Target: Type II toxin-antitoxin system RelE/ParE family toxin, from Pseudomonadota.

Target sequence: MKQVEWSEEARTEIREIIEHIASDNPYAADRVEKRIHGAISRLRYFNSGRLGRVEGTFEKLVPKTNYIIAYSLRRSKVFILHIIHAARNWPKGRWPD

Starting antibody Fv, with heavy (HC) and light (LC) chains each numbered sequentially: VH: EVQLVQSGAEVKKPGESLKISCKGSGYDSANLKIGWVRQMPGKGLEWMGIIYIWFDITRYSPSFQGQVTISADKSITTAYLQWSSLKASDTAMYYCARIEYIGEKLILYWGQGTLVTVSS VL: DIVMTQTPLSSPVTLGQPASISCRSSQSLVLSNGTNLLSWLQQRPGQPPRLLIYKASDRASGVPDRFSGSGAGTDFTLKISRVEAEDVGVYYCMQLKKPPYTFGGGTKVEIK

A model of the two together, with the target as the first chain:
Amino acid sequence: MKQVEWSEEARTEIREIIEHIASDNPYAADRVEKRIHGAISRLRYFNSGRLGRVEGTFEKLVPKTNYIIAYSLRRSKVFILHIIHAARNWPKGRWPD
Amino acid sequence: EVQLVQSGAEVKKPGESLKISCKGSGYDSANLKIGWVRQMPGKGLEWMGIIYIWFDITRYSPSFQGQVTISADKSITTAYLQWSSLKASDTAMYYCARIEYIGEKLILYWGQGTLVTVSS
Amino acid sequence: DIVMTQTPLSSPVTLGQPASISCRSSQSLVLSNGTNLLSWLQQRPGQPPRLLIYKASDRASGVPDRFSGSGAGTDFTLKISRVEAEDVGVYYCMQLKKPPYTFGGGTKVEIK
Repeated sequence: MKQVEWSEEARTEIREIIEHIASDNPYAADRVEKRIHGAISRLRYFNSGRLGRVEGTFEKLVPKTNYIIAYSLRRSKVFILHIIHAARNWPKGRWPD
Repeated sequence: EVQLVQSGAEVKKPGESLKISCKGSGYDSANLKIGWVRQMPGKGLEWMGIIYIWFDITRYSPSFQGQVTISADKSITTAYLQWSSLKASDTAMYYCARIEYIGEKLILYWGQGTLVTVSS
Repeated sequence: DIVMTQTPLSSPVTLGQPASISCRSSQSLVLSNGTNLLSWLQQRPGQPPRLLIYKASDRASGVPDRFSGSGAGTDFTLKISRVEAEDVGVYYCMQLKKPPYTFGGGTKVEIK
């Protein structure tokens, strides 16, 4: 079982996602939060993502949402690099600005 | 089923610091959202704030922002409520509560309460 | 902040008779899908609060069917069809629509 670490970017992104949805629909925010948590928790045991657009990374679409977890793997750790809405413009080989 | 166990009653003097705890246990404890609620003697319930333990995100009620600190230790599934300098007006019962929706069902379970008495 | 106004403040009731508690919010508690994020809590003497009703009308697990909730938007009602001795306590409405979550002032149900 791997430990989860968060980049500064991902930490800001998850906060913004939860706060934005919650301001208008706490029920939906709670549901999205659980789905993101569940997806990340499964990555601690099993790499279910696909090769990411940035070399050396992986991407996991969070089921039943439009959010993508961009991450990398180490021997004992899952590094959460970004949590990004799938509809954002994704430059080839880079994360959205 | 998750149980919430709060730390024991406290008797303190004005100006002292205090940190009380709310420990979650059970199968589904890894991603708890814990709210804190104050009940002054003989009064109603007041929402103080909430912490999303796993994400370490807090939201305070405006009247409590800057008055208390809500924090967590996710390794032991514990939320904290903390004062840096207690006042007599902080005398109250403090409850923690798990609050979230799972599917269409509301989960709202309450700790047993921690009585804080602040007097000279 | 959404203000929750609860009436009456006290409801003395003869055993076996009904009780009715009203809660009004300063803003609508309806989500876009029609769900009303209003809950009712019971606090028996010396005990923590207990969830009775959520989503305005859904009974929580283990809550007797003599408790029912109704209403929508800004006006909500909790009814106890036949008050029993164990129903003594203070009842609160609570909105879960918009943080900070807020409570009504409470209604004391007591046996006369």

All structures and outcomes here are computed predictions about the binding interface, not measurements.

## Mutant 1

Q: What does HC Tyr52Leu + Phe55Glu do in CDR-H2?

A: It is predicted to be strongly deleterious. HC Tyr52 originally lies against target Ile18 and Glu33, and HC Phe55 against those two plus Trp6, Ile14, Ile36 and His37. The mutant cannot be placed reliably. A charge probably suits this largely hydrophobic patch poorly, though neither substitution is tested alone.

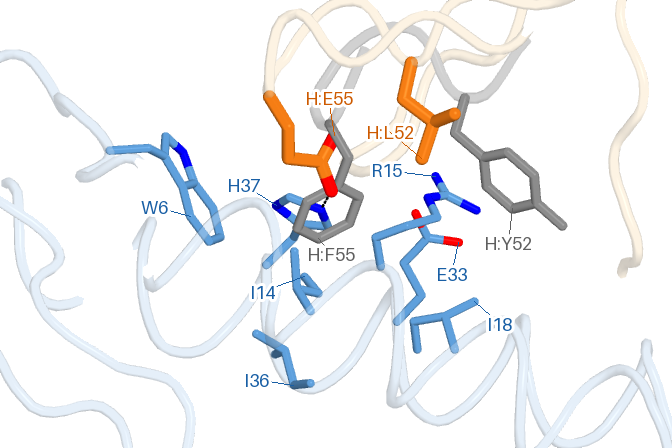
HC Tyr52Leu + Phe55Glu near target Trp6, Ile18 and Glu33, with old side chains gray, new ones orange and target residues blue. In every panel, a dashed line is a polar contact in that particular model; the discussion ignores those that don't recur across predictions.

## Mutant 2

Q: How does HC Lys33Tyr, in CDR-H1, fare?

A: The prediction is strongly deleterious. The lysine forms salt bridges with target Asp30 and Glu33, which uncharged tyrosine cannot replace. That loss is a likely cause, but there is no dependable model of the new complex.

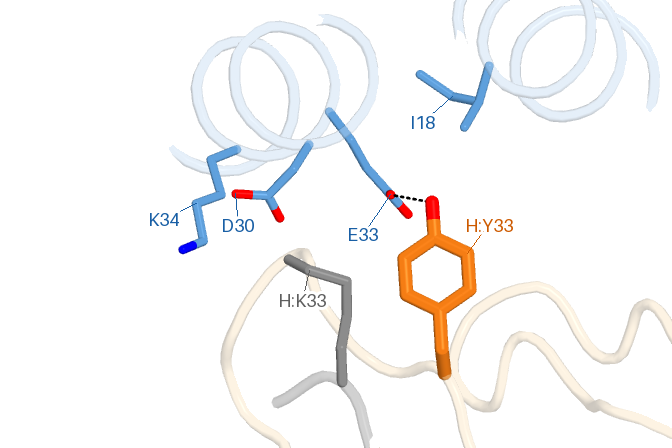
HC Lys33Tyr beside target Asp30 and Glu33.

## Mutant 3

Q: What follows from HC Asn31Ser in CDR-H1?

A: This substitution is predicted to be neutral. Asparagine rests against target His37, whereas serine hydrogen-bonds to target Glu33, apparently an even trade. The starting design is retained.

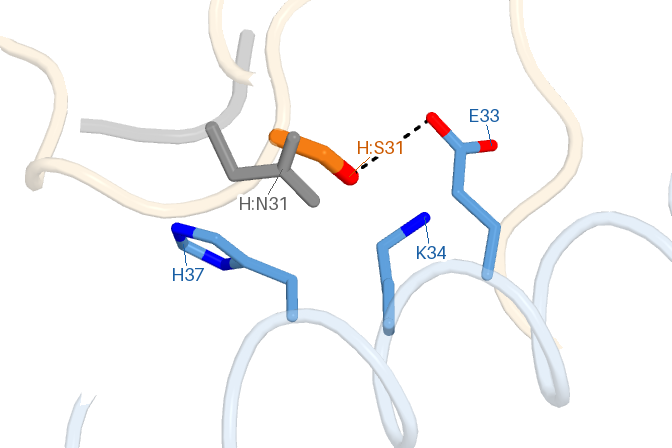
HC Asn31Ser with target Glu33 and His37.

## Mutant 4

Q: What happens with HC Trp54Tyr + Tyr101Gln, in CDR-H2 and CDR-H3?

A: A strongly deleterious effect is predicted. HC Trp54 covers target Trp6, His37 and Ile40, while HC Tyr101 meets target Tyr27 and has backbone hydrogen bonds with Asp30 and Lys34. No clear binding arrangement emerges afterward. Reduced aromatic surface at either site could be responsible.

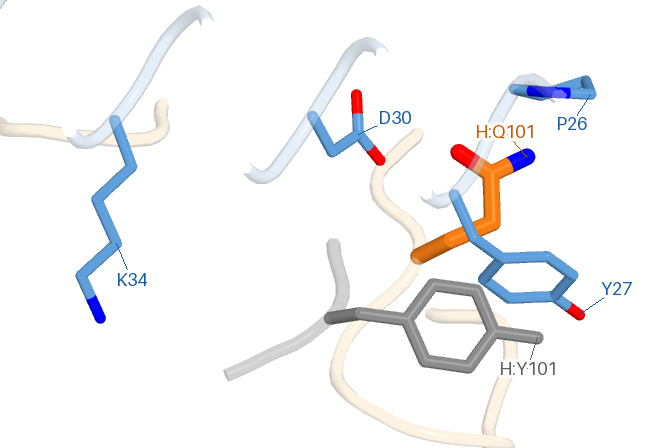
HC Tyr101Gln near target Tyr27, Asp30 and Lys34.

## Mutant 5

Q: What is the effect of HC Glu100Pro in CDR-H3?

A: Proline is predicted to be strongly deleterious. The glutamate lies against target Lys34 and forms a salt bridge with it. Proline removes the charge and restricts the backbone, and either might explain why the mutant has no convincing placement.

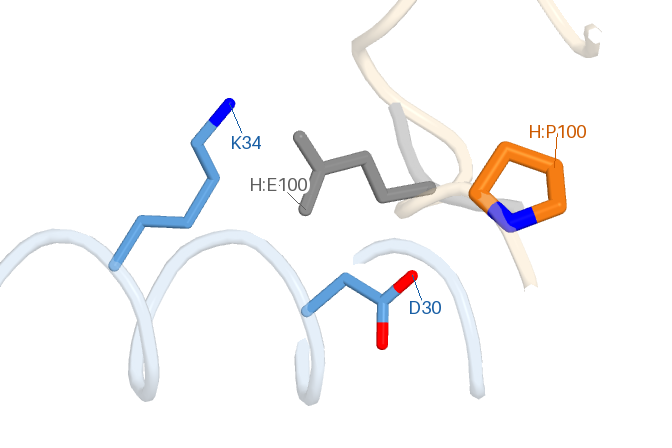
HC Glu100Pro beside target Asp30 and Lys34.

## Mutant 6

Q: How does CDR-H2 respond to HC Phe55Lys?

A: The change is predicted to be strongly deleterious. It removes the ring nestled among target Trp6, Ile14, Ile18 and Ile36, and the complex becomes uncertain. Mutants with either charge at HC 55 fare badly, suggesting that this patch needs a hydrophobic partner.

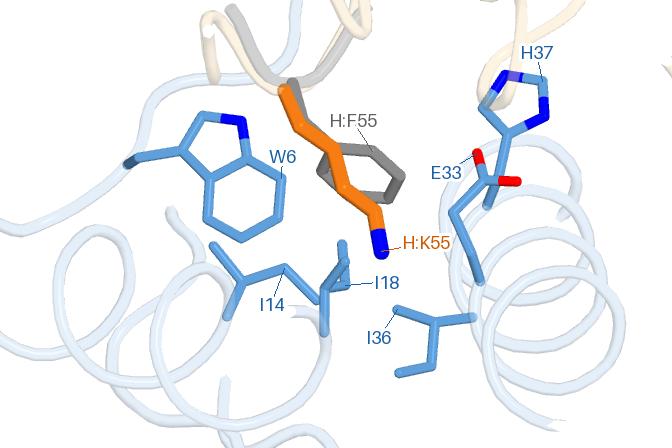
HC Phe55Lys, overlaid on the earlier design's pose, among target Trp6, Ile14, Ile18 and Ile36.

## Mutant 7

Q: What comes of HC Ile57Ala + Tyr101Glu, in CDR-H2 and CDR-H3?

A: Together they are predicted to be deleterious. Beforehand, HC Ile57 touches target Arg15 and HC Tyr101 touches target Tyr27; the new contacts cannot be assigned reliably. Alanine offers less packing surface, and glutamate may be repelled by target Asp30, but their effects are not separated.

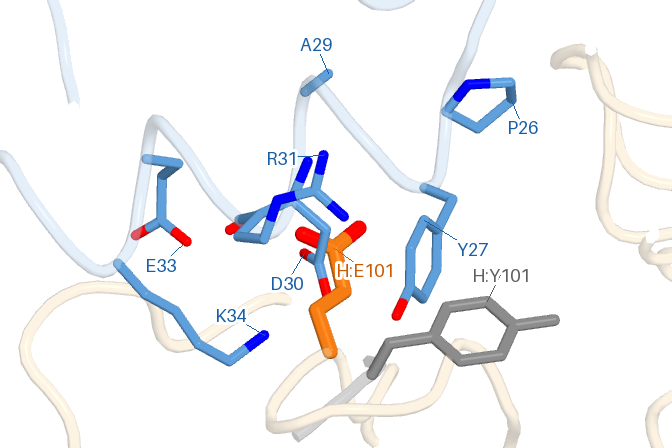
HC Tyr101Glu, overlaid on the earlier design's pose, near target Tyr27, Asp30 and Lys34.

## Mutant 8

Q: What does HC Asn31Tyr + Tyr101Phe do, in CDR-H1 and CDR-H3?

A: The pair is predicted to be beneficial. HC Tyr31 keeps the contact with target His37 and adds Lys34. HC Phe101 reaches target Pro26 as well as Tyr27, retaining the backbone hydrogen bond to Asp30 but not to Lys34. HC Lys105 gains a backbone hydrogen bond to target Tyr27. Broader packing by either ring may account for the gain, and both are carried forward in the best design so far.

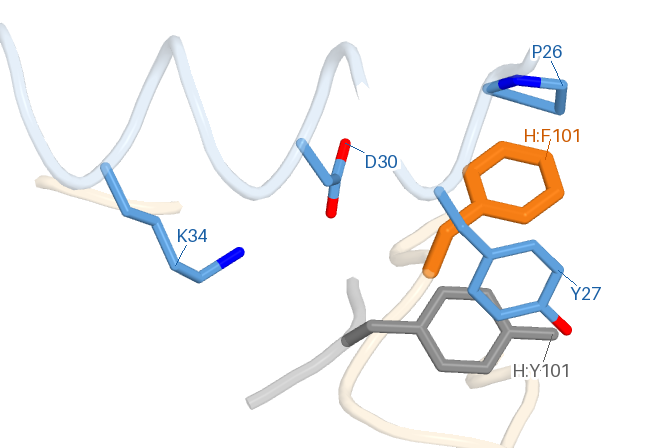
HC Tyr101Phe with target Pro26, Tyr27, Asp30 and Lys34.

## Mutant 9

Q: How does HC Trp54Ser, in CDR-H2, compare with the best design so far?

A: It is predicted to be deleterious. Tryptophan spans target Trp6, His37 and Ile40, while serine reaches only His37. The smaller side chain probably leaves hydrophobic surface uncovered.

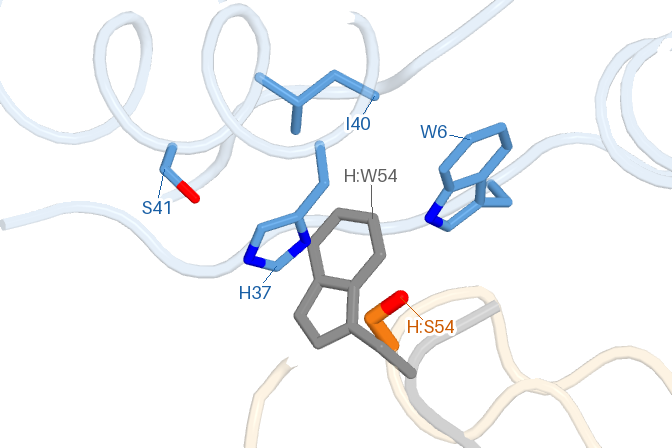
HC Trp54Ser near target Trp6, His37 and Ile40.

## Mutant 10

Q: What happens with HC Tyr52Arg in CDR-H2?

A: Arginine is predicted to be beneficial and joins the best design so far. It preserves the packing against target Ile18 and Glu33 and adds salt bridges to Asp30 and Glu33. HC Phe55 gains target Ile40, and HC Ile57 gains target Ile18 and Glu19. These additions seem to outweigh the losses: HC Lys33 gives up its bridge to target Glu33, and HC Trp54 no longer meets target Trp6 or Ile40.

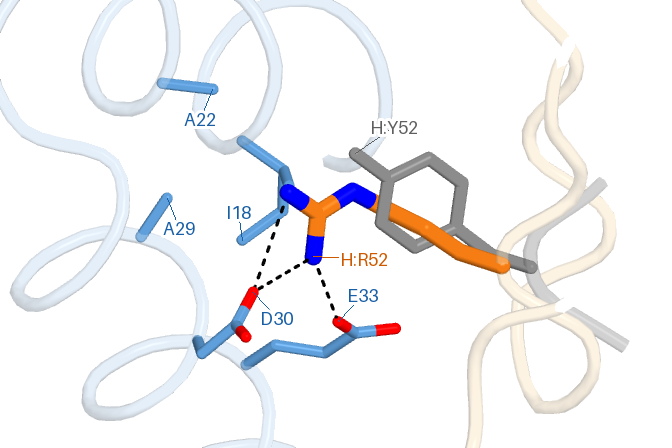
HC Tyr52Arg beside target Ile18, Asp30 and Glu33.

## Mutant 11

Q: What about HC Arg52His at the same position?

A: The predicted effect is deleterious. Histidine hydrogen-bonds to target Glu33 but loses both salt bridges and the Ile18 contact. HC Phe55 and Ile57 also lose their added packing. Shorter and mostly uncharged, histidine seems a poor substitute, despite new contacts from HC Tyr31.

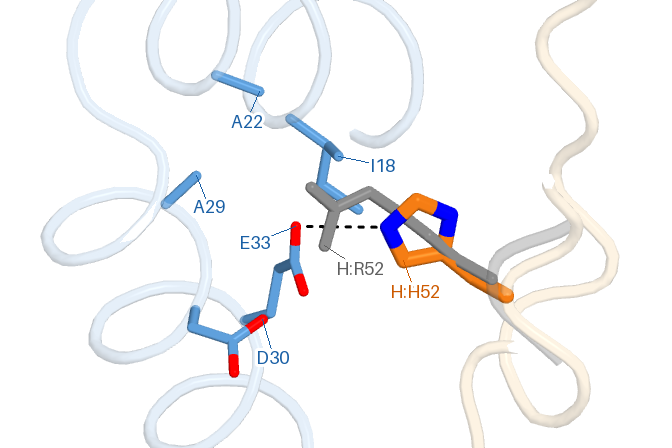
HC Arg52His beside target Ile18, Asp30 and Glu33.

## Mutant 12

Q: How does HC Thr58His + Lys105Trp fare, in CDR-H2 and CDR-H3?

A: This mutant is predicted to be deleterious. Either residue at HC 58 only grazes target Glu19, and HC 105 keeps its backbone hydrogen bond to target Tyr27. Target Ile40 passes from HC Phe55 to HC Trp54, while HC Phe55 gains a backbone hydrogen bond to target Arg11. These contacts do not explain the decline.

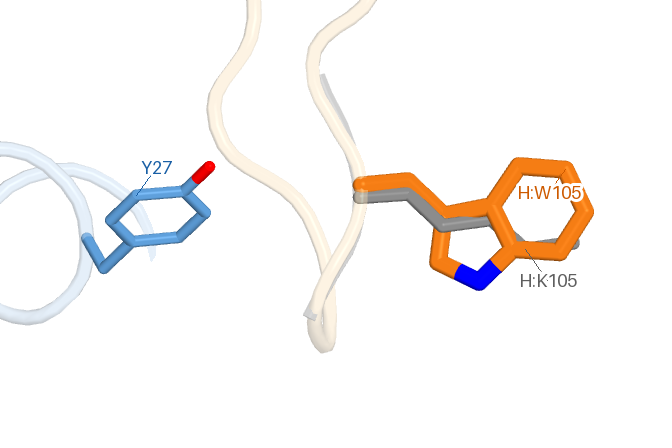
HC Lys105Trp next to target Tyr27.

## Mutant 13

Q: What does LC Leu31Trp do in CDR-L1?

A: A deleterious result is predicted. Leucine rests on target Asn25; tryptophan keeps that contact, adds a hydrogen bond there and reaches Tyr27. However, HC Phe55, Phe101 and Lys105 lose interactions with target Ile40, Asp30 and Tyr27, respectively. The larger ring may gain its contacts at the heavy chain's expense.

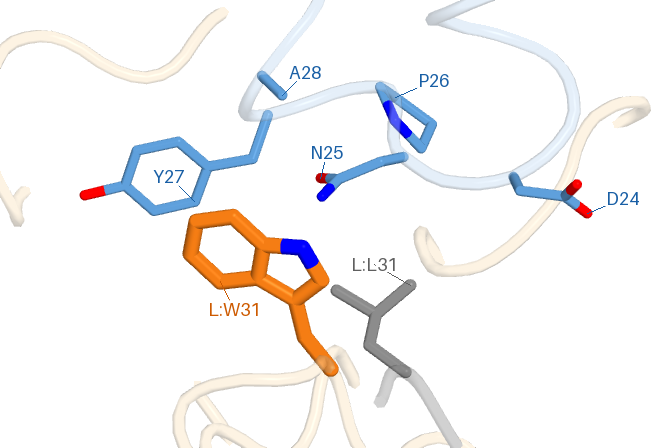
LC Leu31Trp near target Asn25, Pro26 and Tyr27.

## Mutant 14

Q: What follows from HC Ile57Tyr + Phe101Leu, in CDR-H2 and CDR-H3?

A: The combination is predicted to be deleterious. HC Tyr57 still meets target Arg15 but trades packing on Ile18 and Glu19 for a hydrogen bond to Glu19. HC Leu101 keeps phenylalanine's contacts. The binder shifts: HC Tyr31 gains contacts, but HC Arg52 loses its bridge to target Asp30, and HC Phe55 leaves target Glu33 and Ile36. The shift may be the cause, and either substitution could drive it.

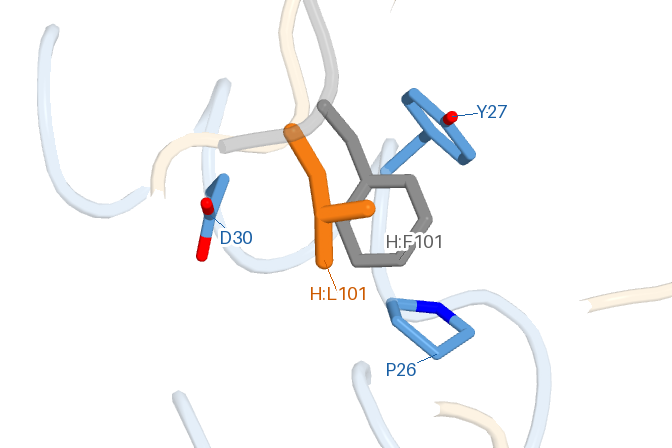
HC Phe101Leu with target Pro26, Tyr27 and Asp30.

## Mutant 15

Q: What is the effect of HC Lys33Tyr + LC Leu96Ala, in CDR-H1 and CDR-L3?

A: It is predicted to be deleterious. HC 33 loses its salt bridge to target Asp30 and finds no stable partner, while LC 96 remains marginal at target Pro26. Target Asp30 also loses its bridge to HC Arg52 and its backbone hydrogen bond with HC Phe101. New contacts with target Tyr27 and Lys34 apparently cannot compensate. Mutant 2 points to HC Lys33Tyr as the likelier cause.

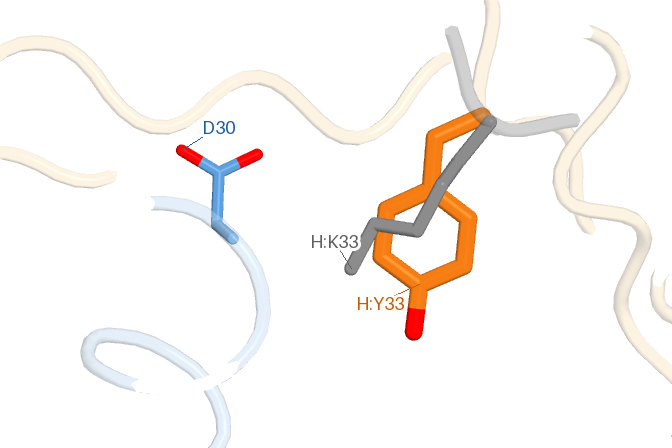
HC Lys33Tyr next to target Asp30.

## What the predictions favor

The best design overall is mutant 10, carrying HC Asn31Tyr + Tyr52Arg + Tyr101Phe. Together these are predicted to be strongly beneficial relative to the start.

Final sequence: VH: EVQLVQSGAEVKKPGESLKISCKGSGYDSAYLKIGWVRQMPGKGLEWMGIIRIWFDITRYSPSFQGQVTISADKSITTAYLQWSSLKASDTAMYYCARIEFIGEKLILYWGQGTLVTVSS VL: DIVMTQTPLSSPVTLGQPASISCRSSQSLVLSNGTNLLSWLQQRPGQPPRLLIYKASDRASGVPDRFSGSGAGTDFTLKISRVEAEDVGVYYCMQLKKPPYTFGGGTKVEIK

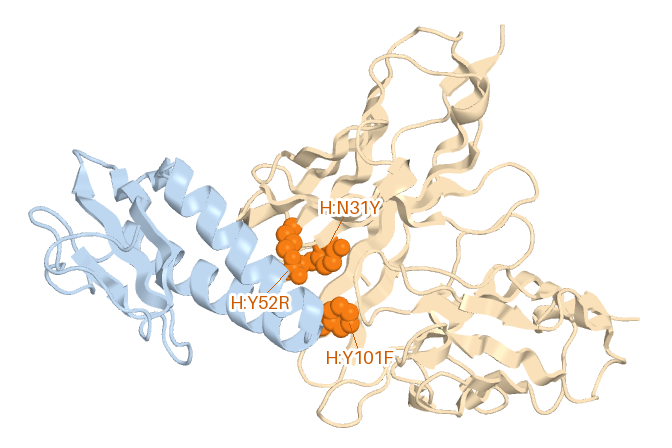
The final complex, with the target pale blue, the binder pale orange and the side chains from HC Asn31Tyr + Tyr52Arg + Tyr101Phe as orange spheres.

The predictions favor long, positive side chains, HC Lys33 and Arg52, facing target Asp30 and Glu33. Alongside them, they favor hydrophobic packing: HC Phe55 against target Trp6, Ile14, Ile36 and Ile40, bulky HC Trp54 at target His37, and HC Ile57 along target Arg15, Ile18 and Glu19. Around target Asn25 to Tyr27, the preferred arrangement has HC Phe101, LC Leu31 and Leu37, and a backbone hydrogen bond involving HC Lys105. HC Tyr31 and Phe101 are supported as a pair.

The models disfavor charge at HC 55, loss of positive charge at HC 33 or 52, serine at HC 54, proline at HC 100 and tryptophan at LC 31. Extra contacts at one position need not improve predicted binding if they cost contacts elsewhere.